The target is a DUF4258 domain-containing protein from a Chloroflexota bacterium.

Target sequence: MELDYSDHALFRMRRRLISAESVEAVVDAPGLRVPDRNDPTIERFFGRYSLDDDRVLRVAVNTTASPWRIVTVFFDHRMRGRL

Starting antibody Fv, numbered sequentially along each chain: VH: QVQLVQSGAEVKKPGSSVKVSCKASGGTFSNYLFGWVRQAPGQGLEWVGSVLLIIGSANYARKFQGRVTITADKSSNIAYMELTSLRFEDTAVYYCARWDFPDSDEEEDEDEEEKVVWGQGTTVTVSS VL: QSALTQPPSASGSPGQSVTISCTGTYNKKNLLNIYSWYQQHAGKVPKLMIFEEFKRPSGVPDRFSGSKSGNTASLTVSGLQAEDEADYYCSSFDLKHFEWVFGGGTKLTVL

Folding the sequences together gives this model.
Amino acid sequence: MELDYSDHALFRMRRRLISAESVEAVVDAPGLRVPDRNDPTIERFFGRYSLDDDRVLRVAVNTTASPWRIVTVFFDHRMRGRL
Amino acid sequence: QVQLVQSGAEVKKPGSSVKVSCKASGGTFSNYLFGWVRQAPGQGLEWVGSVLLIIGSANYARKFQGRVTITADKSSNIAYMELTSLRFEDTAVYYCARWDFPDSDEEEDEDEEEKVVWGQGTTVTVSS
Amino acid sequence: QSALTQPPSASGSPGQSVTISCTGTYNKKNLLNIYSWYQQHAGKVPKLMIFEEFKRPSGVPDRFSGSKSGNTASLTVSGLQAEDEADYYCSSFDLKHFEWVFGGGTKLTVL
């Protein structure tokens, strides 16, 4: 799939060494996908970073843009071990 | 302070293999990326590949795919790079390096400094 | 060929300023948008001089500065000193291919 990345998302991905492949995997097959509480254009996608890692990647996506735009990415400690 | 100490120089024949080690000392062994960068005589820096230590996931430059294996032994704090089917053009100094990235999921710390530590280099000479 | 293009050489006299450019040639600049600079003296290991475009690690003199415009990062060395004679490499991490990319290097000569 083709995704558009915000500068903010790329900055956070670089600092945390989160690959575009990992983001794409979570967006394509999320363990949890919910609307953002505050921004109706945003959906939050959650998925494990890898099968060997219980950290959960949280991806904020503007699903009203074409292509979909990755707004931010980070590890969500509250979700650790819950997916 | 973390130090990276690499294994000694190697002289190899074409078609053989080399395995270079890189031992981390003087710090904690945590969520870091260990990378290998080589430099042929008179040439620039060239990335070979890396391993993300905590999960053991390795990535290789497309140029080396199929000839390189990068591993880490977390219990001994040693990373390895093995390069097979050696050619004359593989003659280079091979550096290991460790990139230290923040592991906080809280608000990003704007003052946080990116750190990188380099090993002393391992000269690999491929000659007949 | 590297996806980051640097001039092969640069020179200046003591006290002058020299700027070294680094231009990205990758397809998707957004995935190569964070640049670093390394200094390497002959026979020595590389040293990080600039990260995140313009930030200096502790211990790097403020006469080293970085900037970026579009797909071109720049390293400026002001108040040039003899010890600045070294090779300089720009670098970026390609989040799409998950690999470091280095420029070909620039040999800085102090005249």

All structures and effects here come from computational prediction, and no binding has been measured.

## Step 1: Heavy 104

The first swap puts glycine in place of heavy Ser104, a CDR-H3 residue with a backbone hydrogen bond to target Arg16. Predicted binding is essentially unchanged, so the starting design remains the reference. The bond survives, suggesting that it needs no serine side chain.

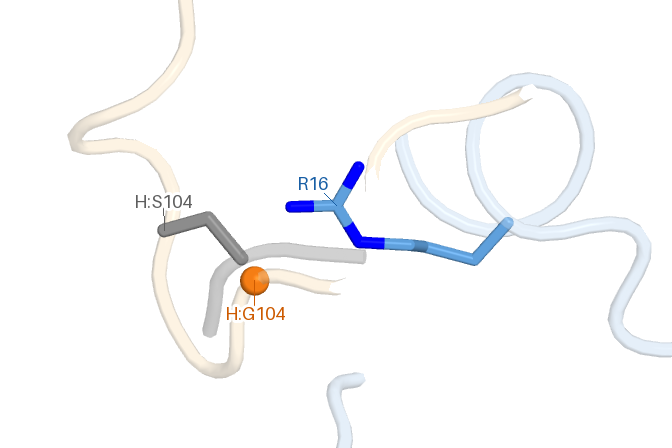
Glycine in place of heavy Ser104 near target Arg16, with old side chains gray, new ones orange and target residues blue. Each close-up shows one of several predicted models, with close polar atoms joined by dashes; some don't hold up in repeat predictions, and the text doesn't count them.

## Step 2: Light 96

Arginine goes in place of light Lys96, which only grazes target Ala20 from CDR-L3. Predicted binding is much stronger, and this design becomes the reference. Arg96 forms a salt bridge with target Glu24, although light Trp100 loses contact with target Arg14. Both side chains are positive, so arginine's longer reach and broad guanidinium group probably make the difference.

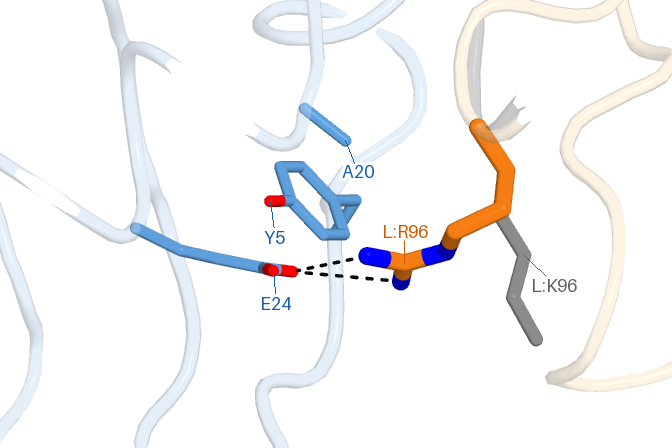
Arginine in place of light Lys96, with target Tyr5, Ala20 and Glu24.

## Step 3: Heavy 109

Next comes tyrosine in place of heavy Asp109, which has no consistent target contact in the reference. The swap is predicted to diminish binding and is dropped. Tyr109 lies against target Phe11 and Arg15 and makes a backbone hydrogen bond to Arg15. These added contacts do not explain the loss.

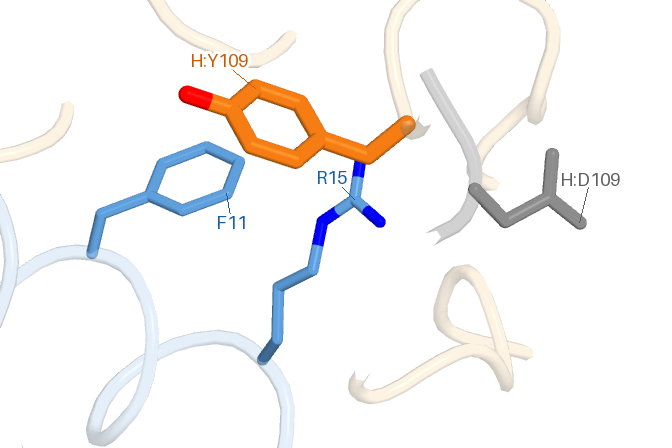
Tyrosine in place of heavy Asp109, with target Phe11 and Arg15.

## Step 4: Light 95

Tyrosine is tried in place of light Leu95, which nestles against target Leu10, Met13 and Arg14 and shares a backbone hydrogen bond with Ala20. Predicted binding is far weaker, and leucine stays. The variant cannot be placed reliably on the target. A pocket that suits leucine may be too tight for a rigid ring with a polar tip.

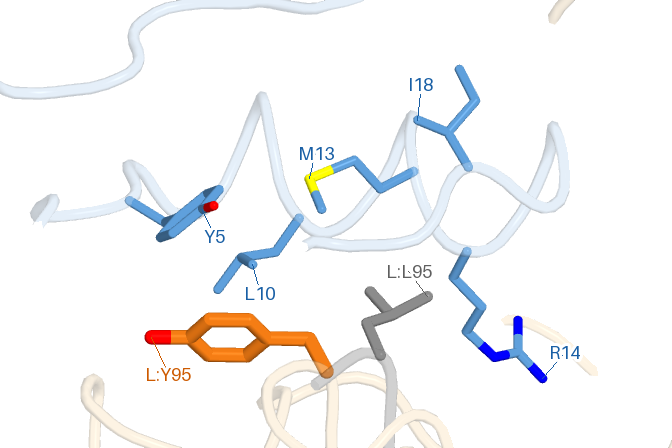
Tyrosine in place of light Leu95, with target Tyr5, Leu10, Met13, Arg14 and Ile18.

## Step 5: Heavy 101 and light 31

This step combines glutamate in place of heavy Phe101 with tryptophan in place of light Leu31. The phenylalanine rests on target Leu17, the leucine on target Tyr5 and Leu10. The pair is predicted to diminish binding sharply and is discarded. No dependable binding geometry emerges. Either a charge beside Leu17 or an oversized ring beside Leu10 could be responsible.

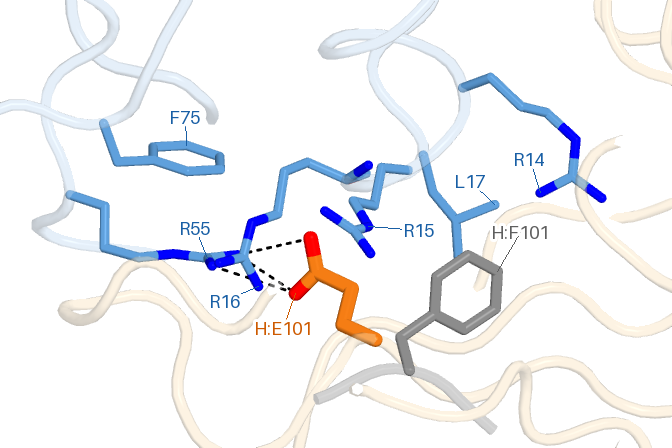
Glutamate in place of heavy Phe101, with target Arg14, Arg15, Arg16 and Leu17.

## Step 6: Heavy 55 and light 93

Valine goes in place of heavy Ile55, which brushes target Ser50, and tyrosine in place of light Phe93, which contacts target Arg14 and Leu17. With both, predicted binding is much weaker, and the reference holds. The modelled arrangement is uncertain. Tyrosine's extra hydroxyl might crowd the site, but its effect cannot be separated from valine's.

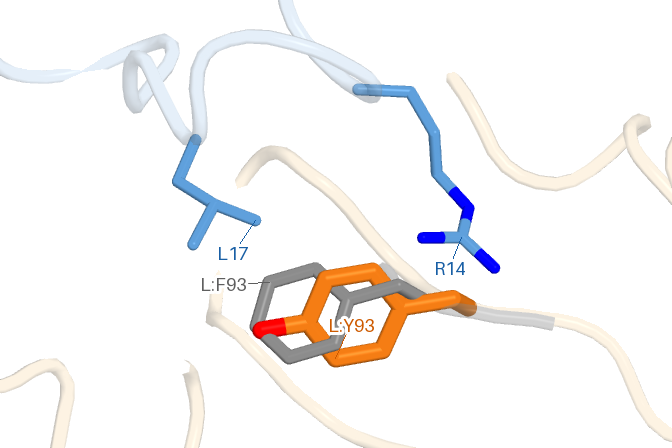
Tyrosine in place of light Phe93, with target Arg14 and Leu17.

## Step 7: Heavy 33 and light 93

Here arginine is in place of heavy Leu33, which skims target Leu17, and isoleucine in place of light Phe93, the neighbor of target Arg14 and Leu17. Predicted binding is far weaker, so neither is kept. Arg33 still only skims Leu17, while Ile93 retains just the Arg14 contact. Adding positive charge near an arginine-rich surface may be costly, though either swap could contribute.

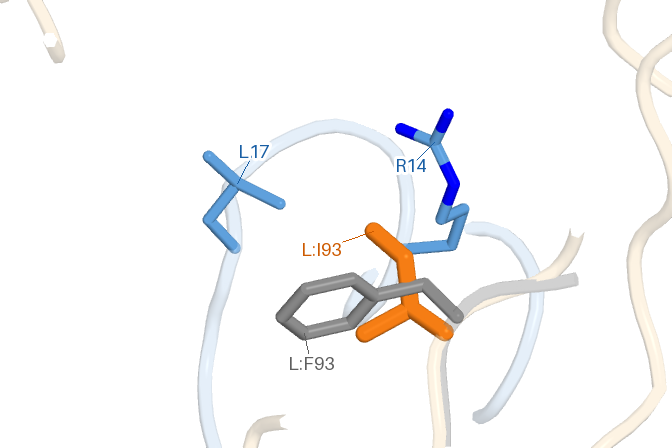
Isoleucine in place of light Phe93, with target Arg14 and Leu17.

## Step 8: Heavy 107 and light 52

Leucine in place of heavy Glu107 accompanies arginine in place of light Glu52. Glu107 lightly contacts target Arg12, Arg16 and Phe74, while Glu52, in CDR-L2, forms a salt bridge with target Arg15. Together they are predicted to diminish binding greatly and are set aside. The complex has no reliable geometry. Removing two acids and adding a base probably spoils the charge match with these arginines.

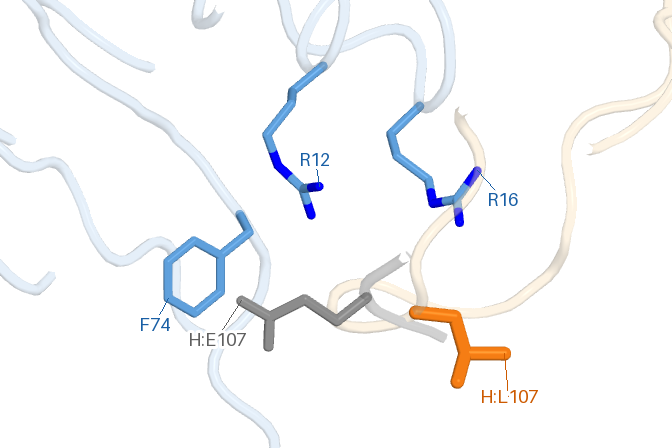
Leucine in place of heavy Glu107, with target Arg12, Arg16 and Phe74.

## Step 9: Heavy 101 and 114

Two CDR-H3 swaps come together: glutamine in place of heavy Phe101, which touches target Leu17, and tyrosine in place of heavy Glu114, the salt-bridge partner of target Arg14. Predicted binding is much weaker, leaving the reference as it is. Gln101 still meets Leu17, and Tyr114 hydrogen-bonds to Arg14. These polar contacts may be poor substitutes for hydrophobic packing and a charge pair.

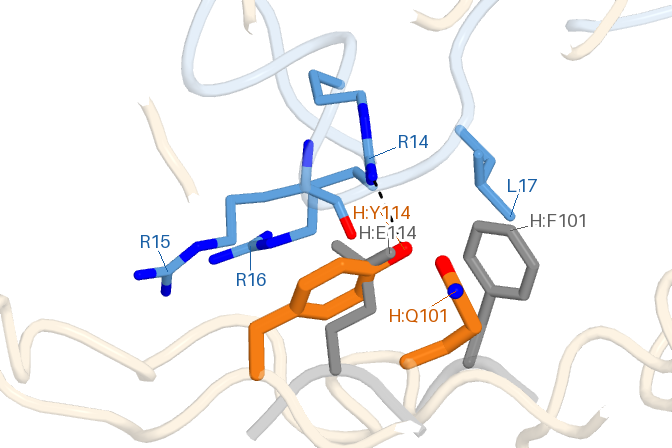
Glutamine in place of heavy Phe101 and tyrosine in place of heavy Glu114, with target Arg14 through Leu17.

## Step 10: Light 31

Valine is tested in place of light Leu31, the CDR-L1 residue covering target Tyr5 and Leu10. The swap is predicted to diminish binding severely and is not kept. Val31 misses Tyr5 and hardly reaches Leu10, and light Asn33 also loses its Leu10 contact. Valine seems too short for this hydrophobic patch.

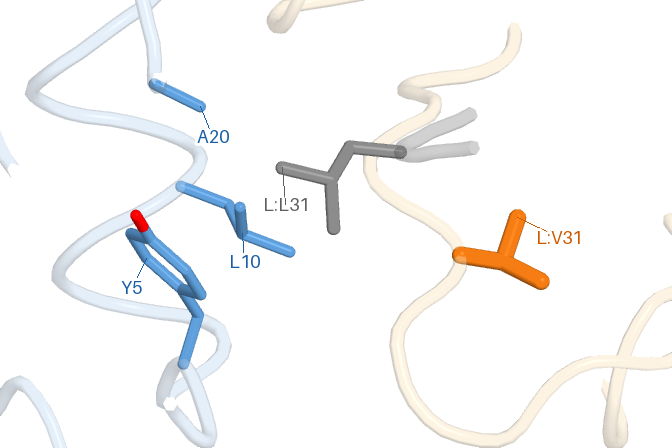
Valine in place of light Leu31, with target Tyr5, Leu10 and Ala20.

## Step 11: Heavy 114

Glutamine goes in place of heavy Glu114, which pairs with target Arg14. Predicted binding is far weaker, so glutamate remains. Gln114 makes only glancing contact with Arg14. Because the two side chains have nearly the same shape, the negative charge is probably what matters.

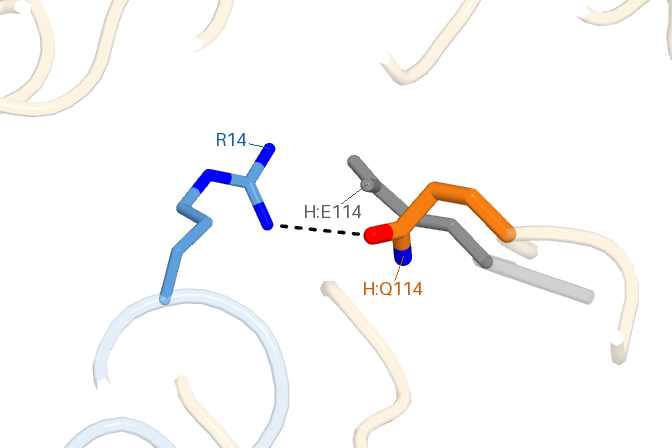
Glutamine in place of heavy Glu114, with target Arg14.

## Step 12: Heavy 33 and 109

This variant has isoleucine in place of heavy Leu33, at the fringe of target Leu17, and leucine in place of heavy Asp109, which lacks a regular partner. The combination is predicted to diminish binding greatly and is dropped. The antibody shifts on the target, with Ile33 against Leu17 and Leu109 grazing target Arg15. The shift may matter, but neither swap can be singled out.

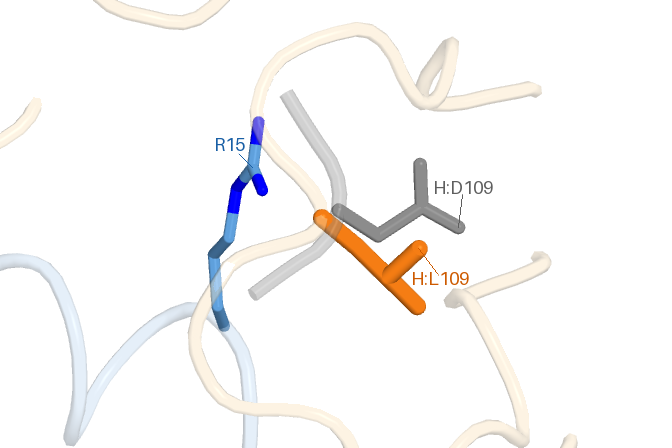
Leucine in place of heavy Asp109, with target Arg15.

## Step 13: Heavy 109 and light 31

Proline goes in place of the unpaired heavy Asp109, and phenylalanine in place of light Leu31, which lies on target Tyr5 and Leu10. Predicted binding stays about level, and the reference is retained. Phe31 keeps both contacts and adds target Ala20, while Pro109 brushes target Arg15. Unlike valine, phenylalanine appears long enough for the patch, though the two swaps could offset each other.

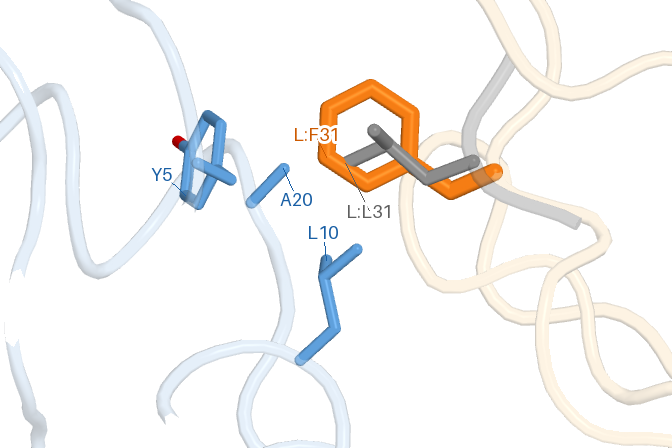
Phenylalanine in place of light Leu31, with target Tyr5, Leu10 and Ala20.

## Step 14: Heavy 34 and light 93

Isoleucine in place of heavy Phe34, a CDR-H1 residue with no lasting target contact, joins serine in place of light Phe93, which touches target Arg14 and Leu17. The pair is predicted to boost binding, and both enter the reference. Ile34 still has no steady contact. Ser93 gives up Leu17 but hydrogen-bonds to Arg14, and heavy Pro102, Asp103 and Ser104 gain contacts with target Arg15 and Arg16. A small polar residue at light 93 may let CDR-H3 settle closer, but Ile34 could also help indirectly.

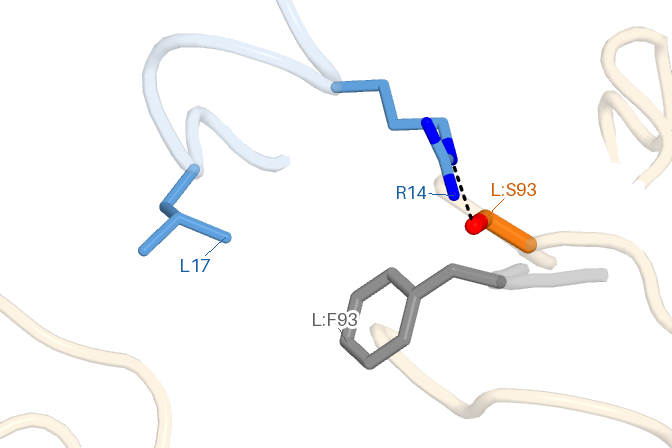
Serine in place of light Phe93, with target Arg14 and Leu17.

## Step 15: Heavy 101

Valine is put in place of heavy Phe101, which now spans target Arg14, Arg15 and Leu17. Predicted binding is weaker, so phenylalanine stays. The antibody moves, Val101 meets target Arg16 and Leu17, and heavy Asp103 and Ser104 lose their backbone hydrogen bonds to the target. Despite some new contacts elsewhere, the loop seems to sit better with a broad ring here.

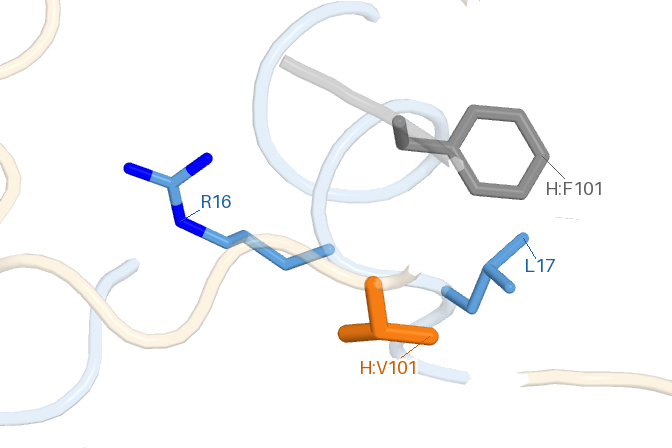
Valine in place of heavy Phe101, with target Arg16 and Leu17.

## Step 16: Heavy 114

Arginine is tried in place of heavy Glu114, still salt-bridged to target Arg14. The swap is predicted to diminish binding drastically and is discarded. No convincing complex emerges. Repulsion from Arg14 is plausible, and all three replacements tried here remove the negative charge.

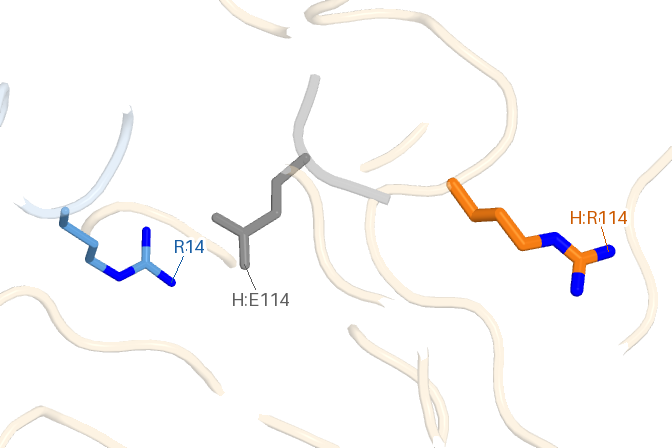
Arginine in place of heavy Glu114, with target Arg14.

## The resulting design

The best design comes from step 14 and carries light Arg96, light Ser93 and heavy Ile34. Its predicted binding is much stronger than the starting design's, with moderate confidence in the modelled interface.

Final sequence: VH: QVQLVQSGAEVKKPGSSVKVSCKASGGTFSNYLIGWVRQAPGQGLEWVGSVLLIIGSANYARKFQGRVTITADKSSNIAYMELTSLRFEDTAVYYCARWDFPDSDEEEDEDEEEKVVWGQGTTVTVSS VL: QSALTQPPSASGSPGQSVTISCTGTYNKKNLLNIYSWYQQHAGKVPKLMIFEEFKRPSGVPDRFSGSKSGNTASLTVSGLQAEDEADYYCSSSDLRHFEWVFGGGTKLTVL

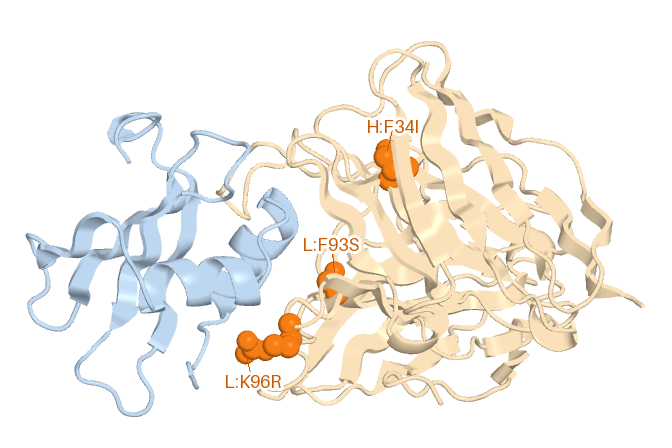
The final complex, with the target pale blue, the antibody pale orange and the changed side chains as orange spheres.

## What the target wants

The predictions favor acids facing the target's arginines, most clearly heavy Glu114 opposite Arg14. Light Glu52 and heavy Asp105 also pair with target Arg15 and Arg16, though neither is tested alone. Opposite target Glu24, they favor arginine over lysine at light 96.

Hydrophobic side chains need the right size: leucine at light 95 against target Leu10 and Met13, leucine or perhaps phenylalanine at light 31 over target Tyr5 and Leu10, and phenylalanine at heavy 101 beside target Leu17. Serine at light 93 is favored in combination with heavy Ile34.

The predictions argue against neutralizing or reversing the charge at heavy 114, shrinking light 31 or heavy 101 to valine, and putting tyrosine at light 95 or heavy 109.